Mutating a minibinder against a PAAR domain-containing protein

The target is a PAAR domain-containing protein from Morganellaceae.

Target sequence: MLKNIIRQGDKTSHGGSVLSGDECFQVLGKGVARVNDPVSCPKCGGHQTIVEGTSTTVGTNQQGVALEGMKTSCGAVLIASQTLCQIKIM

Starting binder sequence: QNDIIVIKSLDDLKKTPKNFKDGQLLEYKDEKKGRTFRIISFTDENGKRKVRLERTRGGRVRSEIKTFKELEEILNQ

In silico complex, binder last:
Amino acid sequence: MLKNIIRQGDKTSHGGSVLSGDECFQVLGKGVARVNDPVSCPKCGGHQTIVEGTSTTVGTNQQGVALEGMKTSCGAVLIASQTLCQIKIM
Amino acid sequence: QNDIIVIKSLDDLKKTPKNFKDGQLLEYKDEKKGRTFRIISFTDENGKRKVRLERTRGGRVRSEIKTFKELEEILNQ
């Protein structure tokens, strides 16, 4: 199953946005989103984060990569803005 | 680790970060011509980034080392 990689600036189903990504791992010029990266949420407010990720990790903190359809701490769904870099989940 | 990173853009392949773990599976997929290249490793030699890739030709798996310019030429064939 192929899933699109989520990046900094990608939207959520609650109208929010992914606020950061890994500066060293970029897709089409934007940092890849990871578990614990901050997410804005106009619907729910407060501090939200990405709570799901792959077994594939990136960066010095070894955080899982966020994919389309994965969830934030308030239950919003991450929405990818690109289809050119994906992870095949086995 | 069974995940495979699939890259369909040569520009993104050029930007693939060096900090993937050893053994991370990568594929480059040329959807227009239906070709898939297994990416084994990236190297930096004298400021030039090269890619080691695997191709299947006539049922044989072969490993090749290409600059990105050379890979672009193959893809335009």
């Amino acid at each position: 199953m192929l899933k699109n990689i989520i990046r900094q600036g990608d939207k959520t189903s609650h109208g929010g946005s992914v606020l950061s990504g890994d500066e060293c791992f970029q897709v089409l010029g934007k940092g890849v989103a990871r578990v614990n990266d901050p997410v804005s949420c106009p619907k729910c407010g407060g501090h939200q984060t990405i709570v799901e990720g792959t077994s594939t990790t990136v960066g010095t903190n070894q955080q899982g990569v966020a994919l389309e359809g994965m969830k934030t701490s308030c239950g919003a769904v991450l929405i990818a803005s690109q289809t050119l870099c994906q992870i095949k989940i086995m | 680790q069974n995940d495979i990173i699939v890259i369909k853009s040569l520009d993104d392949l050029k930007k693939t970060p060096k900090n993937f773990k050893d053994g991370q599976l990568l594929e480059y997929k040329d959807e227009k011509k239906g070709r898939t290249f297994r990416i084994i490793s990236f190297t930096d030699e004298n400021g030039k980034r090269k890619v080691r890739l695997e191709r299947t030709r006539g049922g044989r798996v072969r490993s090749e080392i290409k600059t990105f310019k050379e890979l672009e030429e193959i893809l335009n064939q």

All structures and mutation effects here are inferred from computed predictions, and none is measured.

What does I4D+K8Y+K15R do to the starting design?

The modelled interaction gets weaker, so the start remains the incumbent, the best design so far and the base for each new one. Binder Ile4, in the first strand, and Lys8, in the following loop, make backbone hydrogen bonds with target Lys88 and Leu84 respectively and pack against them. Binder Lys15 has no steady contact. The mutant cannot be placed reliably, and no single mutation can be blamed.

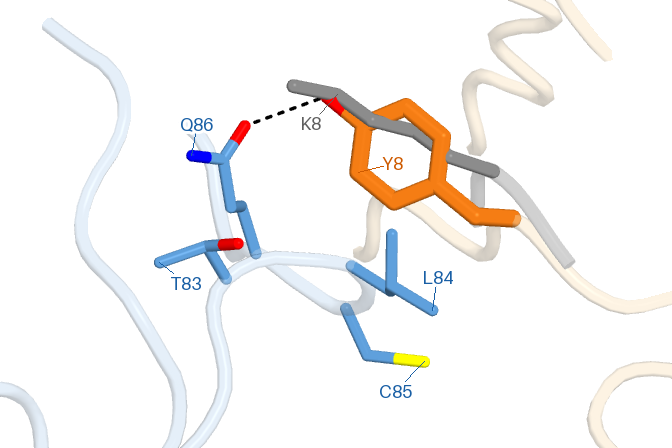
K8Y near target Leu84 and Gln86, with the old side chain gray, the new one orange and target residues blue. Only one of the repeated predictions is pictured each time, with dashes for its possible hydrogen bonds; only those that persist from model to model count as bonds in the text.

How does D3S fare?

It is expected to be a weaker binder. Asp3, in the binder's first strand, hydrogen bonds to target Thr56 and rests against Ile87. Serine may be too short to do both, though its position is uncertain.

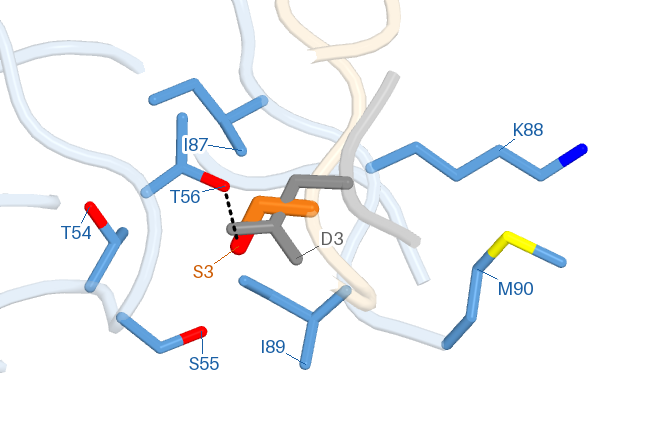
D3S beside target Thr56 and Ile87.

What about a hydrophobic residue there, D3L?

This design is less likely to bind, by the model, and has no dependable placement. Leucine might suit target Ile87, but its side chain cannot hydrogen bond to Thr56.

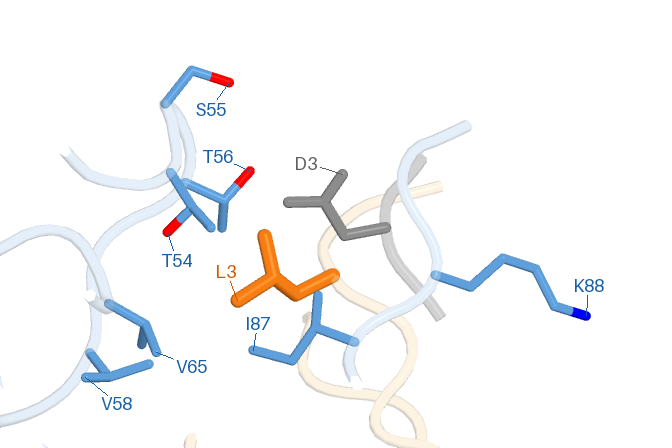
D3L with target Thr56, Val58 and Ile87.

What comes of Q1Y+P17F+Q24L?

The modelled interaction weakens. Binder Gln1 and Gln24 only graze target Thr56, while Pro17, in the binder's first helix, lies against target Phe25. Phenylalanine could crowd that contact, but the predicted complex is too uncertain to tell.

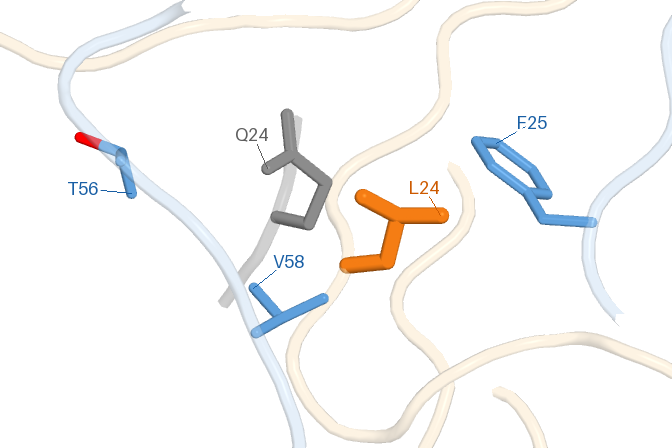
Q24L near target Phe25, Thr56 and Val58.

How does S9R+D12A+Q24Y compare?

It is about as likely to bind, by the model, and the incumbent stays. Binder Ser9 touches target Leu84, and binder Asp12 lies against target Val27 and Leu28, hydrogen bonding to the latter's backbone. These side chains may be dispensable, or the mutations may offset one another; with no reliable pose, the contacts cannot decide.

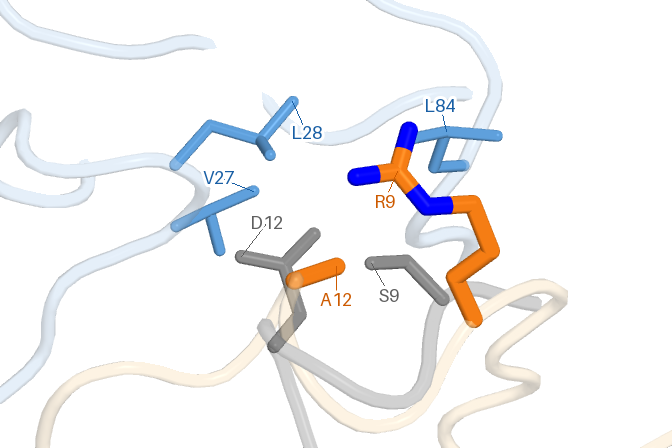
D12A and S9R with target Val27, Leu28 and Leu84.

What happens with I4E?

A weaker binder is expected. Binder Ile4 lies along target Lys88, and although glutamate could in principle pair with lysine, no clear arrangement emerges. The position may prefer to cover the lysine's hydrocarbon stem.

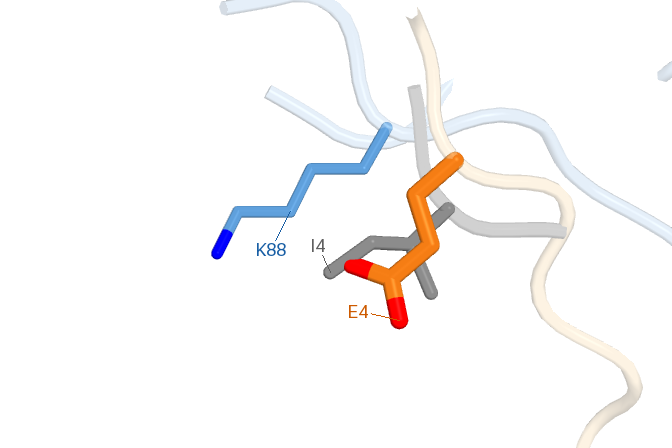
I4E beside target Lys88.

What is the effect of N19D+K21Y+E27R?

The modelled interaction gets weaker. Binder Asn19 and Lys21 hardly reach the target, but Glu27, in the binder's second strand, forms a salt bridge with target Lys88. Arginine would bring like charges together, a plausible cause that this poorly placed design cannot isolate.

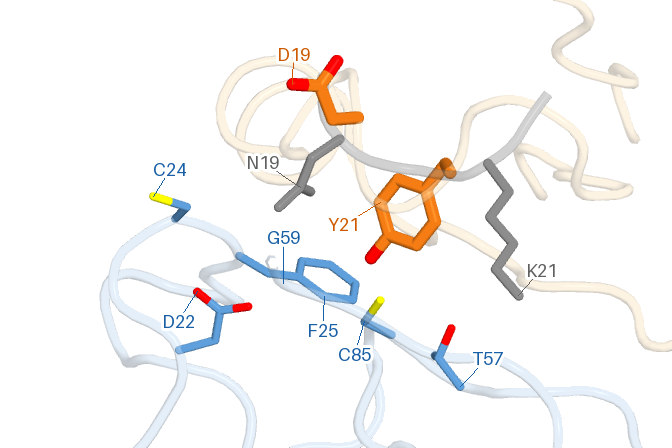
K21Y and N19D laid onto the earlier design's pose, near target Phe25, Thr57 and Gly59.

Where does V6I+K15E+F20E lead?

Binding becomes less likely, by the model, and the pose is uncertain. Binder Val6 pairs with the backbone of target Gln86 and touches Leu2 and Lys88, while binder Phe20 meets target Phe25. Trading that aromatic contact for a charge may be costly, though the other mutations could contribute.

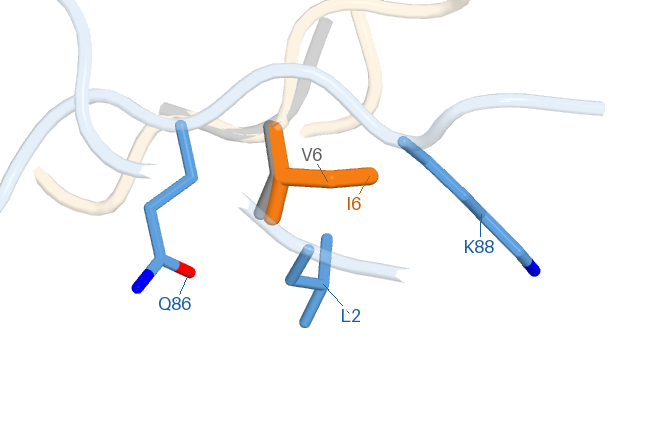
V6I among target Leu2, Gln86 and Lys88.

What if a side chain is removed, as in D3G?

The design is expected to be a weaker binder, with no settled placement. Glycine offers no side chain to target Thr56 or Ile87, and its flexibility may loosen the strand.

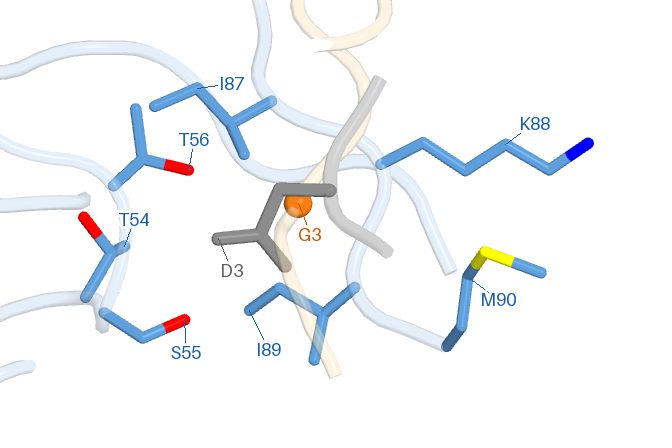
D3G near target Thr54, Thr56 and Ile87.

And if the charge is reversed with D3K?

The modelled interaction weakens. Lysine is long and donates hydrogen bonds where aspartate accepts them, so it may fit poorly beside target Thr56. Its own contacts are unresolved.

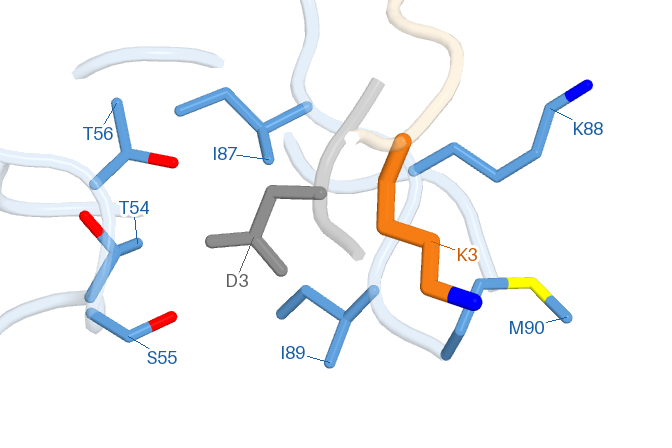
D3K laid onto the earlier design's pose, beside target Thr56 and Ile87.

How does I5S+I7E+K8E+K21A turn out?

It is less likely to bind, by the model, and cannot be positioned with confidence. Binder Ile5 packs against target Phe25 and Ile87, and binder Ile7 brushes target Leu84 and Cys85. Making both polar probably strips hydrophobic surface from the strand, although the four mutations cannot be separated.

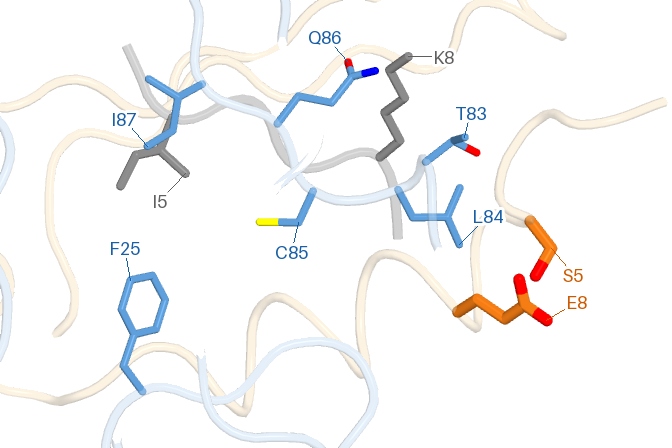
I5S and K8E laid onto the earlier design's pose, with target Phe25, Leu84, Gln86 and Ile87.

What does D3N do?

It is expected to give a weaker binder, and its pose is unclear. Asparagine keeps aspartate's size but lacks its charge. Since serine, leucine, glycine and lysine also fall short, a compact carboxylate seems to suit the target loop around Thr56.

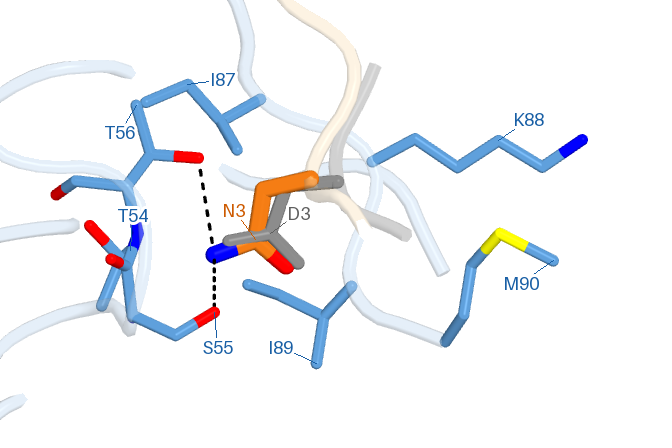
D3N with target Ser55, Thr56 and Ile87.

What does I5L do?

The modelled interaction gets much stronger, and this design becomes the incumbent. Binder Leu5 touches target Phe25 and Ile87, as isoleucine did, and neighbouring binder Ile4 gains contact with target Met90. Moving the side chain's branch away from the backbone may let the strand settle better, but such similar contacts do not explain so large a gain.

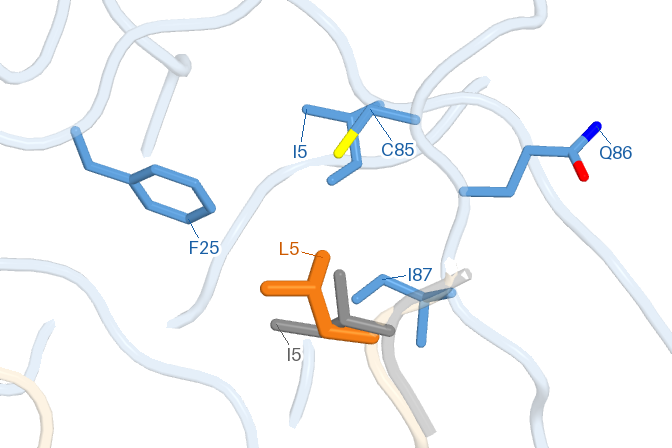
I5L among target Ile5, Phe25 and Ile87.

With Leu5 in place, how does Q1F+V6Y+I7M fare?

It is far less likely to bind, by the model. Binder Gln1 and Ile7 make only glancing contact, whereas binder Val6 sits among target Leu2, Gln86 and Lys88. Tyrosine may be too large for that spot, though there is no trustworthy pose to confirm it.

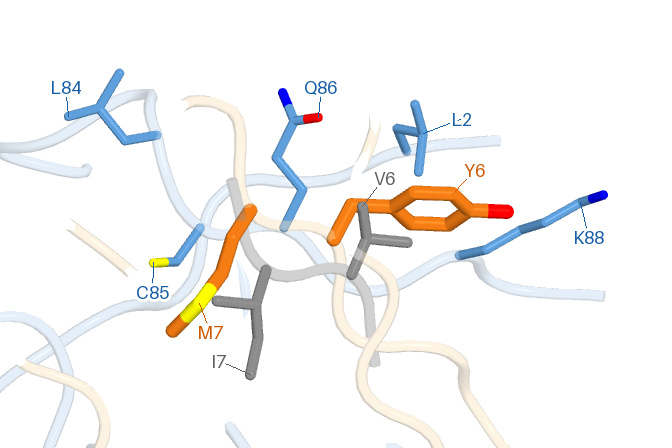
V6Y and I7M near target Leu2, Cys85 and Gln86.

What follows from I4L+L5W+K8V+K21Y?

A much weaker binder is expected, with no reliable placement. In the incumbent, Ile4 covers target Lys88 and Met90, and binder Leu5 fits against target Phe25 and Ile87. Tryptophan could overfill the latter site and disturb the strand pairing, but it is not tested alone.

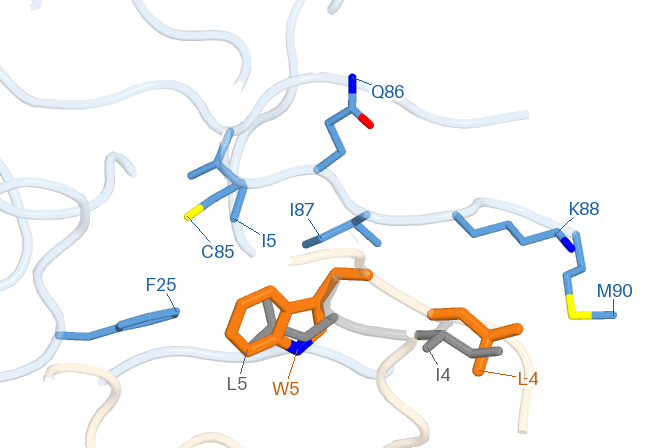
L5W and I4L with target Phe25, Ile87, Lys88 and Met90.

What follows from I4Y+K8A+D12I?

A stronger binder is expected, and all three mutations join I5L in the incumbent. Binder Tyr4 keeps the backbone bond to target Lys88 and the packing against Lys88 and Met90. Binder Ala8 loses a hydrogen bond to target Gln86 but retains the backbone bond to Leu84, which needs no long side chain. Binder Ile12 gives up the hydrogen bond to target Leu28 and extends its packing from Val27 and Leu28 to Leu84 and Cys85, a nonpolar patch that plausibly prefers isoleucine to aspartate.

Elsewhere, binder Asn2 gains backbone pairing with target Met90 and binder Asp3 bonds to target Thr57, while target Lys88 loses its contact with binder Val6 and its salt bridge with binder Glu27. The credit belongs to the set.

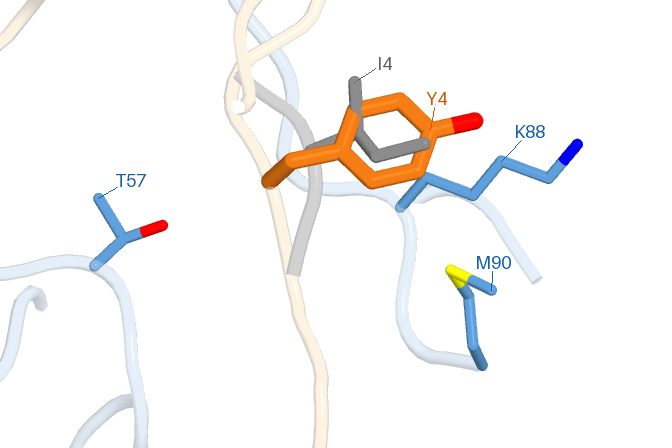
I4Y with target Thr57, Lys88 and Met90.

What happens with T16W in the first helix?

The modelled interaction gets much weaker, so the incumbent stays. Neither threonine nor tryptophan at binder position 16 makes steady contact with the target. The changes appear elsewhere: binder Asn2 loses its pairing with target Met90, and binder Asp3 loses contacts with target Thr54 and Ser55 while gaining a bond to Thr56. The bulky ring may shift the binder indirectly, but the contacts give no clear cause.

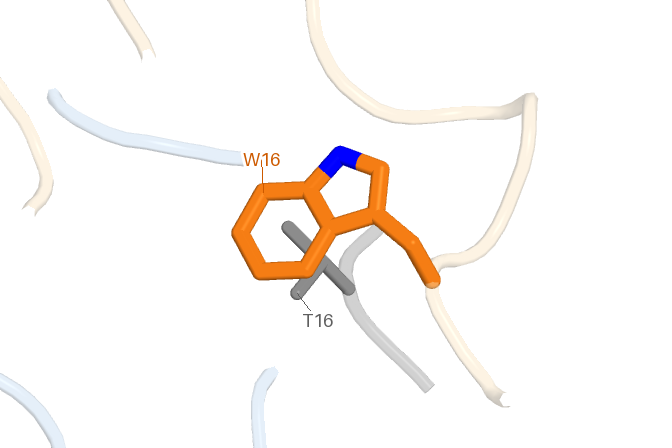
T16W, with no target residue close enough to be drawn.

What happens with T16W+P17L+E45K+L71A?

This design is far more likely to bind, by the model, and becomes the incumbent with all four mutations. Binder Trp16 now lies against target Phe25, Gln26, Val27, Val32 and Cys85 and hydrogen bonds to the backbone of Gln26. Such a site suits tryptophan's broad nonpolar ring and its NH donor. Binder Leu17 gives up proline's contacts with target Phe25 and Thr60, and binder Asp3 trades its bonds to target Thr57 for new contacts with Ser55 and Thr56.

Because T16W alone is unfavorable, its value appears to depend on its companions. Replacing the adjacent proline may free the helix to present the ring. That remains an inference, since binder positions 45 and 71, without steady target contact before or after, could act through the fold.

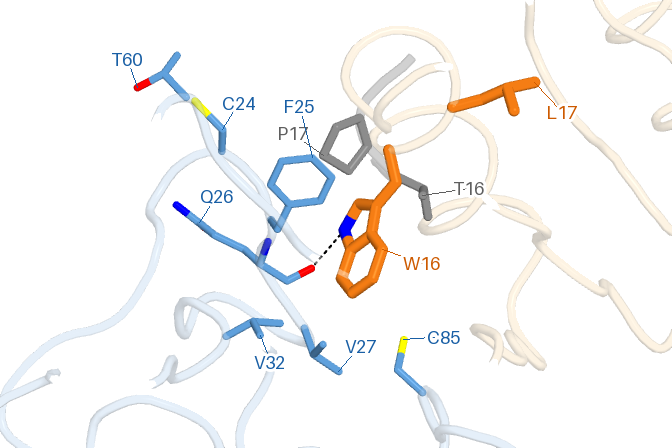
T16W and P17L with target Phe25, Gln26, Val27, Val32 and Cys85.

How does Q1S+D3S+N19W+Q24L compare?

It is expected to be a much weaker binder and is not kept. In the incumbent, Gln1, Asp3 and Gln24 hydrogen bond along the target loop from Ser55 to Thr57, and binder Asn19 touches target Phe25. The mutant's pose is uncertain, but disruption of that polar network would fit the earlier result for D3S alone.

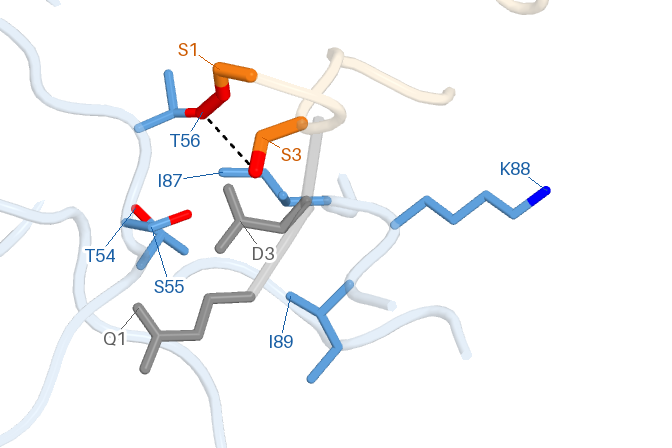
D3S and Q1S near target Thr54, Ser55 and Thr56.

Which design comes out best overall?

It carries I4Y+I5L+K8A+D12I+T16W+P17L+E45K+L71A, has a confidently predicted interface and is expected to be a much stronger binder than the start.

Final sequence: QNDYLVIASLDILKKWLKNFKDGQLLEYKDEKKGRTFRIISFTDKNGKRKVRLERTRGGRVRSEIKTFKEAEEILNQ

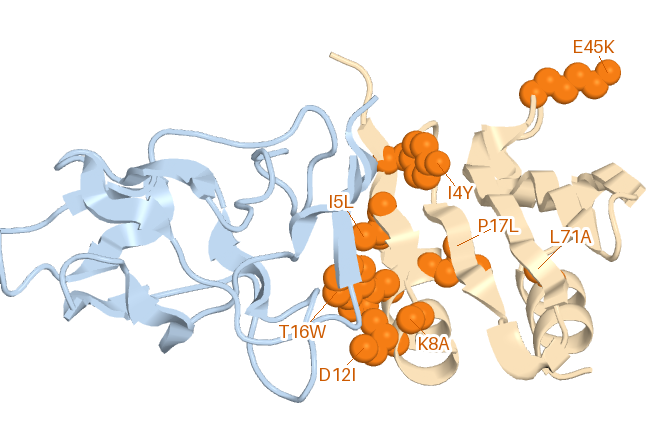
The whole final complex, with the target pale blue, the binder pale orange and side chains that differ from the start as orange spheres.

What does this target want from a binder?

The predictions favor a strand that pairs its backbone, through binder positions 2, 4, 6 and 8, with target Met90, Lys88, Gln86 and Leu84. Along it, they favor aspartate at 3 for the target's Thr54 to Thr56 loop, a large uncharged residue such as tyrosine at 4 over target Lys88 and Met90, leucine at 5 against target Ile87, and compact valine at 6. Alanine suffices at 8.

They also favor hydrophobic cover for the target patch around Phe25, Val27 and Cys85, supplied by binder Ile12, Trp16 and Phe20. The tryptophan reaches it only in the design that also carries P17L+E45K+L71A. Binder Gln24 adds hydrogen bonding to target Thr57.

The predictions argue against replacing binder Asp3, placing an acid at 4 or adding Trp16 alone. Less certainly, because the mutations come in groups, they disfavor bulky aromatics at 5 and 6 and polar residues at 5, 7 and 20.